# Designing a minibinder for a clostridial HEAT repeat protein

The binder covers a broad, mostly helical surface of a HEAT repeat domain-containing protein from Clostridia. It is an 86-residue minibinder whose first and third helices lie against the target, the third also reaching a loop.

Target sequence: MKCINFDERFADFTAKWMKEHRGEYKTYDEMEDDLPRVYTEFLNMPAKWLDGVTPGAYFTQFEDAKDLVDWMVQYCQKDIPVPDMLMEQIQAVGRPCEKRLLTLLRDESDAIPEEARMTAIGLLRDMGSTLPKMLYIQWQLNREMKDDLADNALDSLRDMGKEALQPMLENLNKANEAGQEALLDVLANFPGHENVYQLAVRLFEKNPNRRALFASYLAKLGDPRALPVLIAAANEENCRYMDFIELRAAIEELGGEAPEREFYDDPEYEALHPMDDGDDDTPMQ

Starting binder: MKSKEELEEELIELVKYYNRMWERFEHKFRKNLELFEKFVEIVRELVEIQKKYGLNSEENKKRLKDLIGAVFRFKIKRKLKEEKEK

The predicted pose of the binder on its target:
């Protein structure tokens, strides 16, 4: 299948348009406001390089799911931007492409570039698909801390909402620590699950260098049983100012009273409060 | 001091990293204009680095062109959506 670079064609079209219409605008911002019309013109203009078909209609001639998804993969393999119109046609075909995209994500072949997998996740997300739910959860179970593919899938699990809730809960204890953190980032939006609460408390206590993150999860979970560990952390002599801000917010969200504190020797505090004279011989309070 | 060849390779890797970030976060940029505008500032900085050090290898040109193109089309599609939903 031929991989025409539609992005390049649109860029060339736009450059020609700008050259021809530059004198019609006082500012670049005024010209930029007409670019949506320019794009619409590009999509509707019969193109010699498409044998007289318009860019907007070109991919609508094709409805075979295998051909469309394979075409998308070929674009990625050739390092040519996947055309928006091809992605729109994949979405328009619907369920057959949805199934083909899932088959693509299950294929562990090294011939499939990561860009193709990232694009497939995005397409399934835009289609509102929940078909990859279990595959996406499985990718969390043995993930590394830094894993762009798993993170993209996790964002889709977040968008699925309650549809993904029960399977994530059932798999939470099967995940390694990186996967439990990833799943917690989603599950924190669903209060009332004891195993999620206990994980959040454990990770808060285990990771004192990342307390702000886990305090935010405890606040979202809304369980006031977290107040003692949050207040204890906020009272620690070595508590950093930026951590204290998040701990205070979590304590107050849960209905508690945060301690009053001074941070005169903390670089984060000093950077944010230059009016508080650091060479003062007496405490301000 | 870094050679021009070393700077070319470093810019290539940096643009690859932000292209990966674009792929991952595009859907979030649709919902958060402030986040998108921060990403646009990063792309501007990459272009300024390319210009400042004359980093015009074919790979740097292609990768920056593709990233700039993605941001440009995103702006256009956002404006089109706003006009239809006004």
């Amino acid at each position: 299948m031929k991989c025409i670079n539609f992005d390049e064609r649109f860029a060339d079209f736009t450059a020609k348009w700008m050259k021809e219409h530059r004198g019609e605008y006082k500012t670049y911002d005024e010209m930029e406001d007409d670019l949506p019309r320019v794009y619409t013109e590009f999509l509707n203009m019969p193109a010699k390089w498409l044998d007289g078909v318009t860019p907007g209609a070109y991919f609508t001639q094709f409805e075979d799911a295998k051909d469309l998804v394979d075409w998308m993969v070929q674009y990625c393999q050739k390092d040519i931007p996947v055309p928006d119109m091809l992605m729109e046609q994949i979405q328009a075909v619907g369920r057959p492409c949805e199934k083909r995209l899932l088959t693509l994500l299950r294929d562990e072949s090294d011939a499939i570039p990561e860009e193709a997998r990232m694009t497939a996740i995005g397409l399934l997300r835009d289609m509102g698909s929940t078909l990859p739910k279990m595959l996406y959860i499985q990718w969390q179970l043995n993930r590394e801390m830094k894993d762009d593919l798993a993170d993209n899938a996790l964002d889709s699990l977040r968008d699925m909402g309650k549809e993904a809730l029960q399977p994530m809960l059932e798999n939470l204890n099967k995940a390694n620590e990186a996967g439990q953190e990833a799943l917690l980032d989603v599950l924190a939006n669903f209060p009332g699950h004891e195993n999620v609460y206990q994980l959040a408390v454990r990770l808060f206590e285990k990771n004192p260098n990342r307390r702000a993150l886990f305090a935010s999860y405890l606040a979202k979970l809304g369980d006031p049983r977290a107040l003692p560990v949050l207040i204890a952390a906020a009272n620690e002599e070595n508590c950093r100012y930026m951590d204290f801000i998040e701990l205070r917010a979590a304590i107050e969200e849960l209905g508690g009273e945060a301690p009053e504190r001074e941070f005169y020797d903390d670089p984060e505090y000093e950077a944010l409060h230059p009016m508080d004279d650091g060479d003062d011989d007496t405490p301000m309070q | 001091m870094k050679s021009k060849e070393e700077l070319e390779e470093e810019l290539i890797e940096l643009v690859k990293y932000y292209n990966r970030m674009w792929e991952r976060f595009e859907h979030k940029f649709r919902k958060n204009l402030e986040l998108f505008e921060k990403f646009v500032e990063i792309v501007r900085e990459l272009v300024e680095i390319q210009k400042k050090y004359g980093l015009n290898s074919e790979e740097n040109k292609k990768r920056l062109k593709d990233l700039i193109g993605a941001v440009f089309r995103f702006k256009i599609k956002r404006k089109l959506k706003e006009e239809k939903e006004k």

All structures and outcomes here are model predictions, and none has been tested experimentally. Each variant is made from the current lead, the best design so far, and compared with it. Residues belong to the binder unless marked as the target's.

## 1. Arg30Ala/Arg73Glu/Leu80Tyr

Arg30 forms a salt bridge with target Asp126, Arg73 bridges target Asp7 and Asp84, and Leu80 rests on target Pro36 and Tyr39. Following these swaps, the binder is predicted to bind far less tightly, and the starting design stays. The model cannot place the variant reliably. Glu73 may be repelled by the aspartates, but its effect is not isolated.

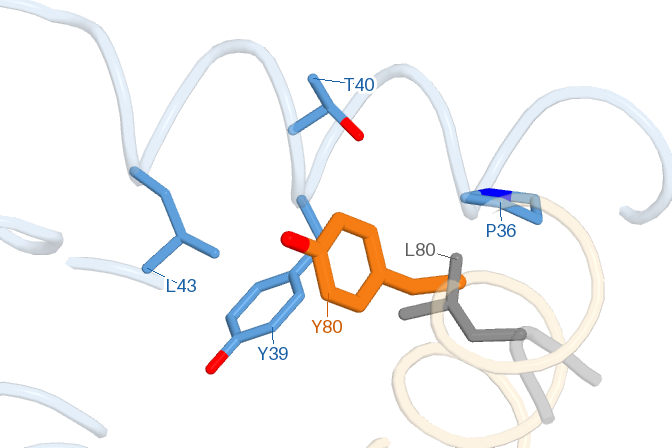
Leu80Tyr beside target Pro36, Tyr39, Thr40 and Leu43, with the old side chain gray, the new one orange and target residues blue. Only one of the repeated predictions is pictured each time, with dashes for its possible hydrogen bonds; the discussion ignores those that don't recur across predictions.

## 2. His27Trp/Lys28Asn/Ile76Leu

His27 lies against target Arg125, Lys28 pairs with target Asp155, and Ile76 nestles among target Phe10, Leu35 and Tyr39. For these swaps, the model expects binding to fall sharply, and they are dropped. No dependable bound structure emerges, so tryptophan's bulk and leucine's different branching are only possible causes.

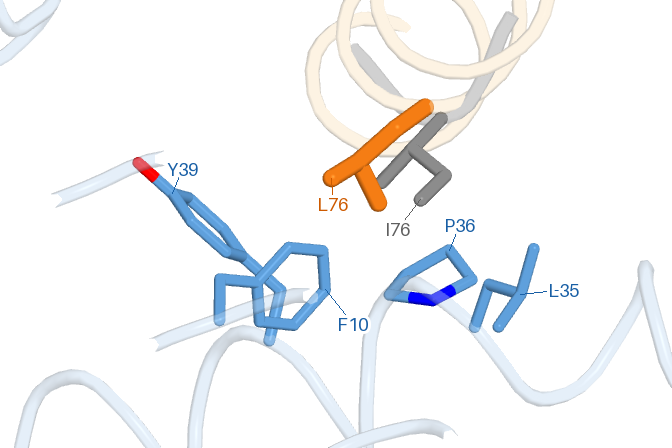
Ile76Leu with target Phe10, Leu35, Pro36 and Tyr39.

## 3. Glu23Ile/Arg24Lys

On the first helix, Glu23 touches target Met118 and sits near the like-charged target Glu115, while Arg24 bridges target Asp151. From what the model says, this pair likely enhances binding, and the variant becomes the current lead. Ile23 fits against target Glu115 and Met118, and Lys24 pairs with target Asp148. Relief of charge repulsion is a plausible reason, though neighbors shift too: Arg20 loses its salt bridges and Lys31 gains one.

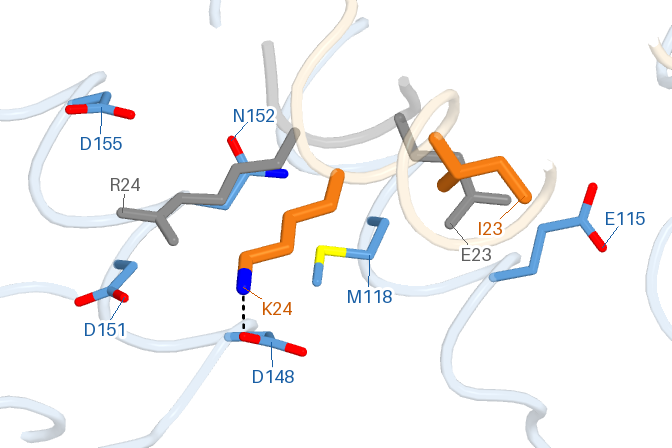
Glu23Ile/Arg24Lys with target Glu115, Met118, Asp148 and Asp151.

## 4. Lys31Glu/Lys77Gly

Lys31 pairs with target Asp159, and Lys77 with target Asp84. Following these swaps, the binder is expected to bind less tightly, so the current lead stands. Neither new residue keeps a stable contact. The lost charge pairs probably contribute, and glycine may also loosen the third helix.

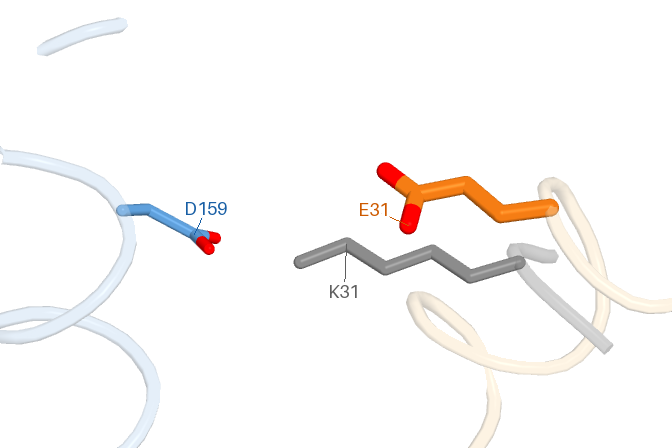
Lys31Glu with target Asp159.

## 5. Lys28Ile/Lys75His

Lys28 bridges target Asp155, while Lys75 only grazes target Glu32. For this pair, the model expects binding to hold, and neither swap is kept. Ile28 gives up the bridge and Lys31 loses its own, but His75 hydrogen-bonds to target Glu32, and Arg20 and Lys77 pick up salt bridges. Gains and losses may cancel.

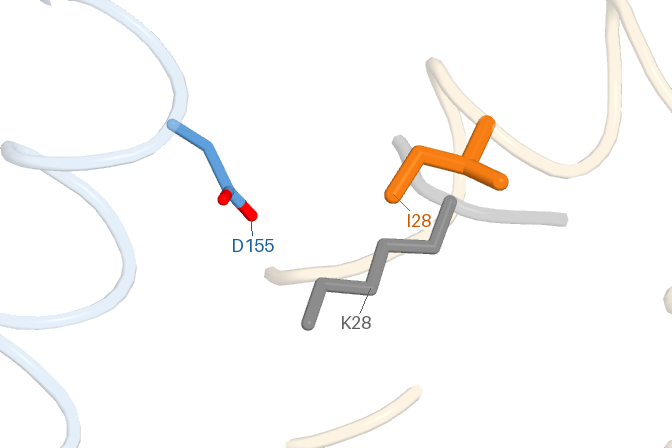
Lys28Ile with target Asp155.

## 6. Asn19Lys/Glu45Lys

Neither Asn19, on the first helix, nor Glu45, on the second, makes lasting contact with the target. From what the model says, the swaps likely enhance binding, and both are carried forward. Lys19 forms a salt bridge with target Glu115, while Lys45 still has no partner. The bridge may explain the gain, as may the extra positive charge facing an acidic target.

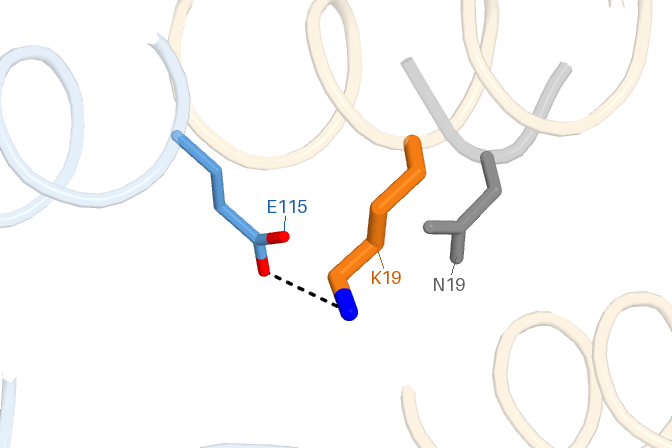
Asn19Lys with target Glu115.

## 7. Lys62Arg/Arg63Lys/Asp66Asn

These third-helix residues face the target loop. Lys62 hydrogen-bonds to the backbone of target Asp79, Arg63 pairs with its side chain, and Asp66 leans on target Pro81. Following the swaps, the binder is predicted to bind more tightly and becomes the current lead. Arg62 and Lys63 both bridge target Asp79, and Asn66 bonds to its backbone. An amide can donate a hydrogen bond where a carboxylate cannot, which may suit this acidic loop.

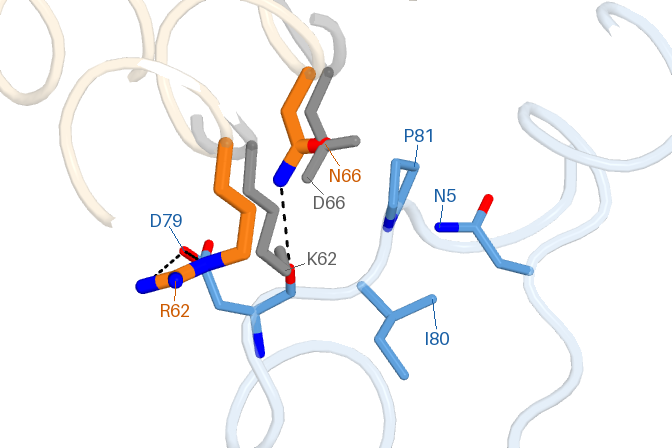
Lys62Arg/Asp66Asn with target Asn5, Asp79, Ile80 and Pro81.

## 8. His27Arg/Lys28Leu/Arg30Lys

His27 touches target Arg125 and hydrogen-bonds to target Asp155, while Lys28 and Arg30 bridge target Asp155 and Asp126, respectively. For these swaps, the model expects binding to fall steeply, and they are discarded. Arg27 bridges target Asp155 and Asp159 but crowds the positive target Arg125. Leu28 and Lys30 lose contact. Repulsion and the lost bridges probably outweigh the new pairings.

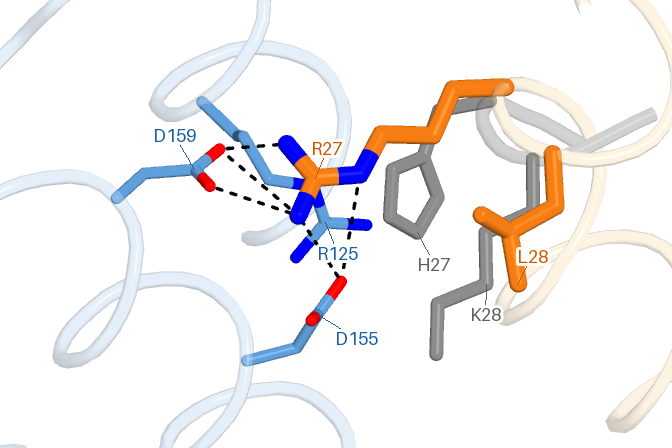
His27Arg/Lys28Leu with target Arg125, Asp155 and Asp159.

## 9. His27Asp/Phe72Val

His27 contacts target Arg125 and Asp155, and Phe72 lies on target Phe10 and Leu35. From what the model says, the pair likely has little effect on binding, and the current lead is unchanged. Asp27 bridges target Arg125, though it sits near the negative target Asp159, and Val72 loses the hydrophobic contacts. The bridge may offset the lost packing, or both may matter little.

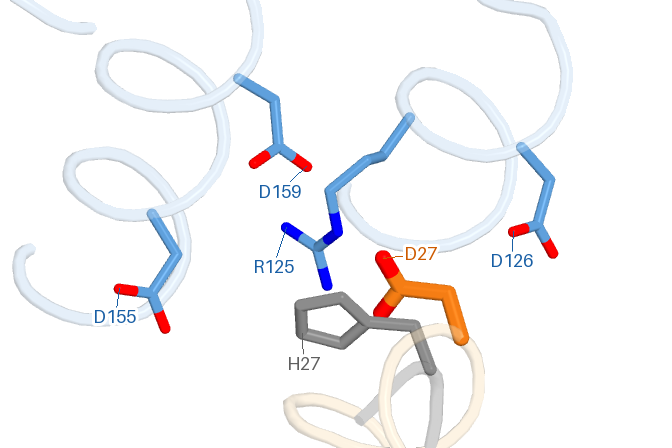
His27Asp with target Arg125, Asp126, Asp155 and Asp159.

## 10. Glu48Arg/Glu83Gln

Glu48, on the second helix, has no regular target partner, and Glu83 just brushes target Pro36. Following these swaps, the binder is predicted to bind about as tightly as the current lead, which stays. Gln83 settles against the proline and Arg48 remains unengaged, suggesting that added positive charge is not enough by itself.

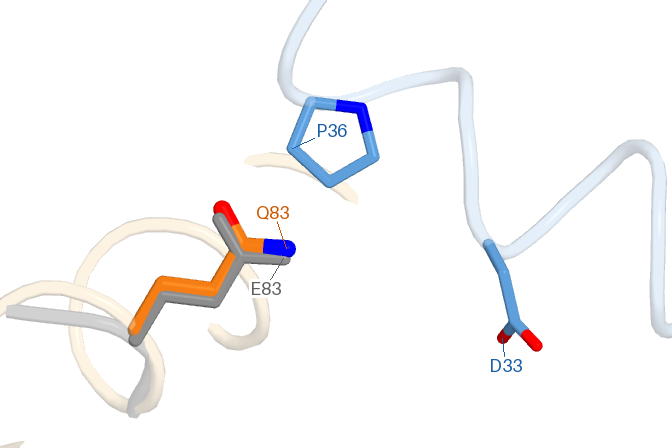
Glu83Gln with target Asp33 and Pro36.

## 11. Arg20His/Leu80Ala/Glu83Phe

Arg20 touches target Glu114 and bridges target Asp148. Leu80 rests on target Pro36, which Glu83 skims. For these swaps, the model expects a large fall in binding, and none is kept. His20 retains packing but only hydrogen-bonds to target Asp148. Ala80 still meets the proline, and Phe83 finds no partner. The missing salt bridge and alanine's smaller surface are both plausible costs.

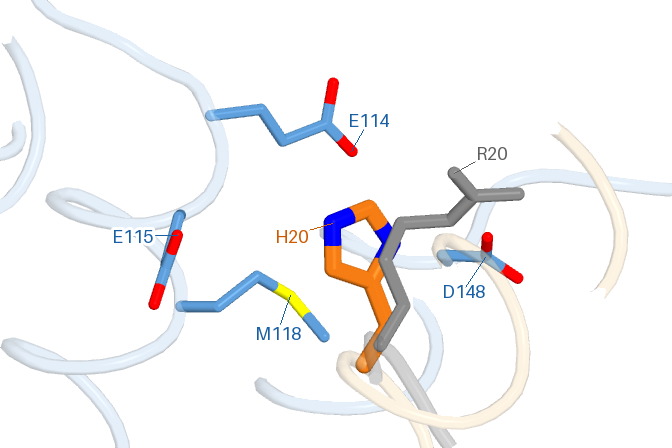
Arg20His with target Glu114, Glu115, Met118 and Asp148.

## 12. Trp22Phe/Lys65Arg/Lys75Arg

Lys65 pairs with target Glu8, while Trp22 and Lys75 make no consistent contact. From what the model says, these swaps likely enhance binding, and all three enter the current lead. Phe22 and Arg65 have no firm partner, Arg75 grazes target Glu32, and Lys77 now nestles against target Asp84. These contacts do not clearly explain the gain.

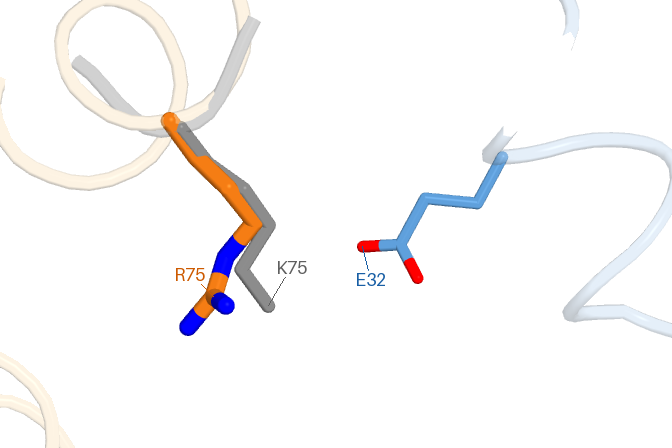
Lys75Arg with target Glu32.

## 13. Arg20His/His27Asn/Phe72Val

Arg20 bridges target Glu114 and Asp148, His27 hydrogen-bonds to target Arg125, and Phe72 covers target Phe10 and Leu35. Following these swaps, the binder is expected to bind much less tightly, and the variant is set aside. His20 trades the bridges for a hydrogen bond, Asn27 bonds to target Asp155 and Asp159, and Val72 scarcely reaches target Leu35. Arg20His, shared with variant 11, is the main suspect, though it is never tried alone.

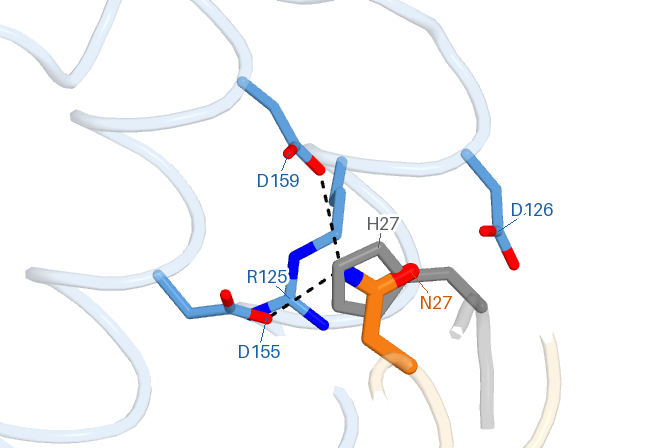
His27Asn with target Arg125, Asp126, Asp155 and Asp159.

## 14. Gly69Lys/Arg73His

Gly69 lightly touches target Asp7, and Arg73 bridges target Asp7 and Asp84. For this pair, the model expects binding to fall a long way, so the current lead remains. Lys69 meets target Ala11, while His73 hydrogen-bonds to target Asp7 and lies against target Phe10. Histidine, shorter and mostly neutral, probably cannot replace an arginine spanning two acids, although the added bulk at position 69 could also hurt.

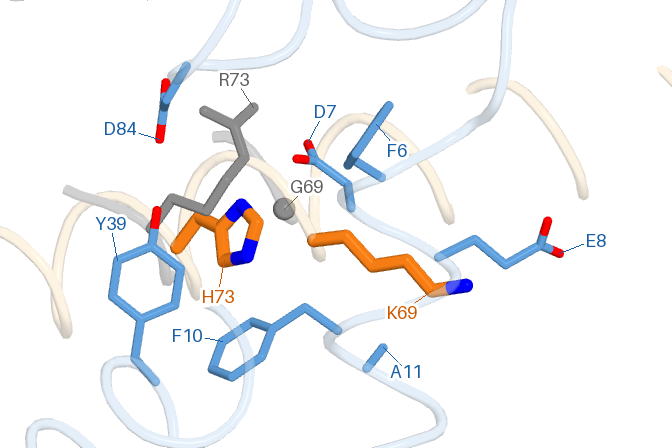
Gly69Lys/Arg73His with target Asp7, Phe10, Ala11 and Asp84.

## 15. Asn66Asp/Lys77Gln

Asn66 bonds to the backbone of target Asp79 and touches target Pro81, while Lys77 bridges target Asp84. From what the model says, these swaps likely diminish binding greatly, and they are not kept. Asp66 retains only the proline contact, and Gln77 offers a hydrogen bond in place of the bridge. Both make the binder more negative beside target acids, a likely reason for the loss.

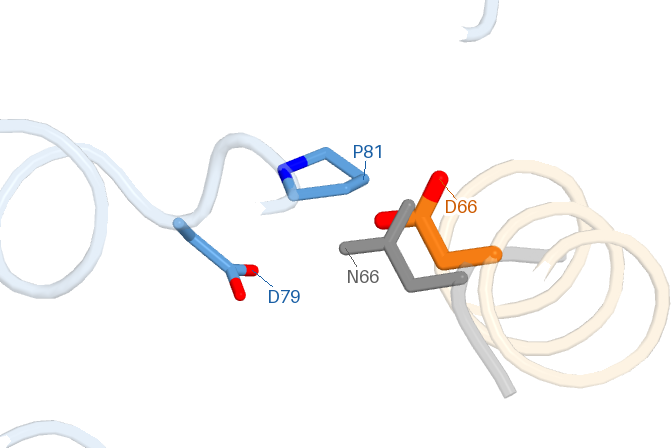
Asn66Asp with target Asp79 and Pro81.

## The final design

The best design is variant 12, which accumulates the swaps of variants 3, 6, 7 and 12. It is predicted to bind far more tightly than the start, with a confidently modelled interface.

Final binder: MKSKEELEEELIELVKYYKRMFIKFEHKFRKNLELFEKFVEIVRKLVEIQKKYGLNSEENKRKLRNLIGAVFRFRIKRKLKEEKEK

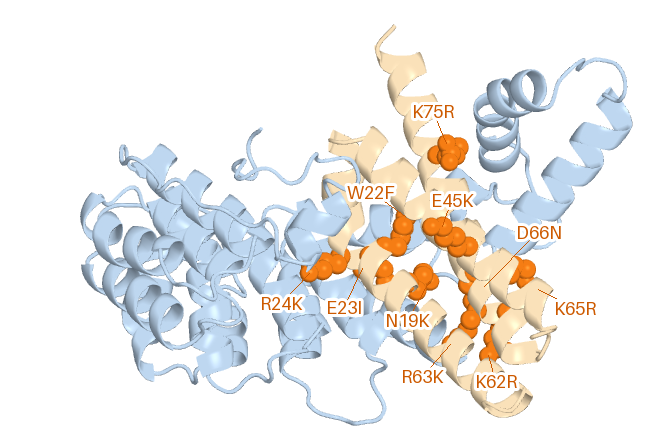
The final complex, with the target pale blue, the binder pale orange and side chains that differ from the start as orange spheres.

## What this target wants

The predictions favor positive side chains placed directly opposite the target's acids, although the swaps come in groups and each position's role is inferred. On the first helix, that means Lys19 at target Glu115, Arg20 at target Glu114 and Asp148, and Arg30 at target Asp126. They also favor nonpolar Ile23 against target Met118, together with Lys24.

On the third helix, they favor Arg62, Lys63 and neutral Asn66 around target Asp79, Arg73 between target Asp7 and Asp84, and Lys77 at target Asp84. Hydrophobic Ile76 and Leu80 cover the patch formed by target Phe10, Leu35, Pro36 and Tyr39. His27, Lys28 and Phe72 look more negotiable, since each is replaced in one variant without predicted loss.

The predictions argue against histidine at positions 20 and 73, removing the charge at 77, shortening Arg30, and placing like charges together, including arginine beside target Arg125.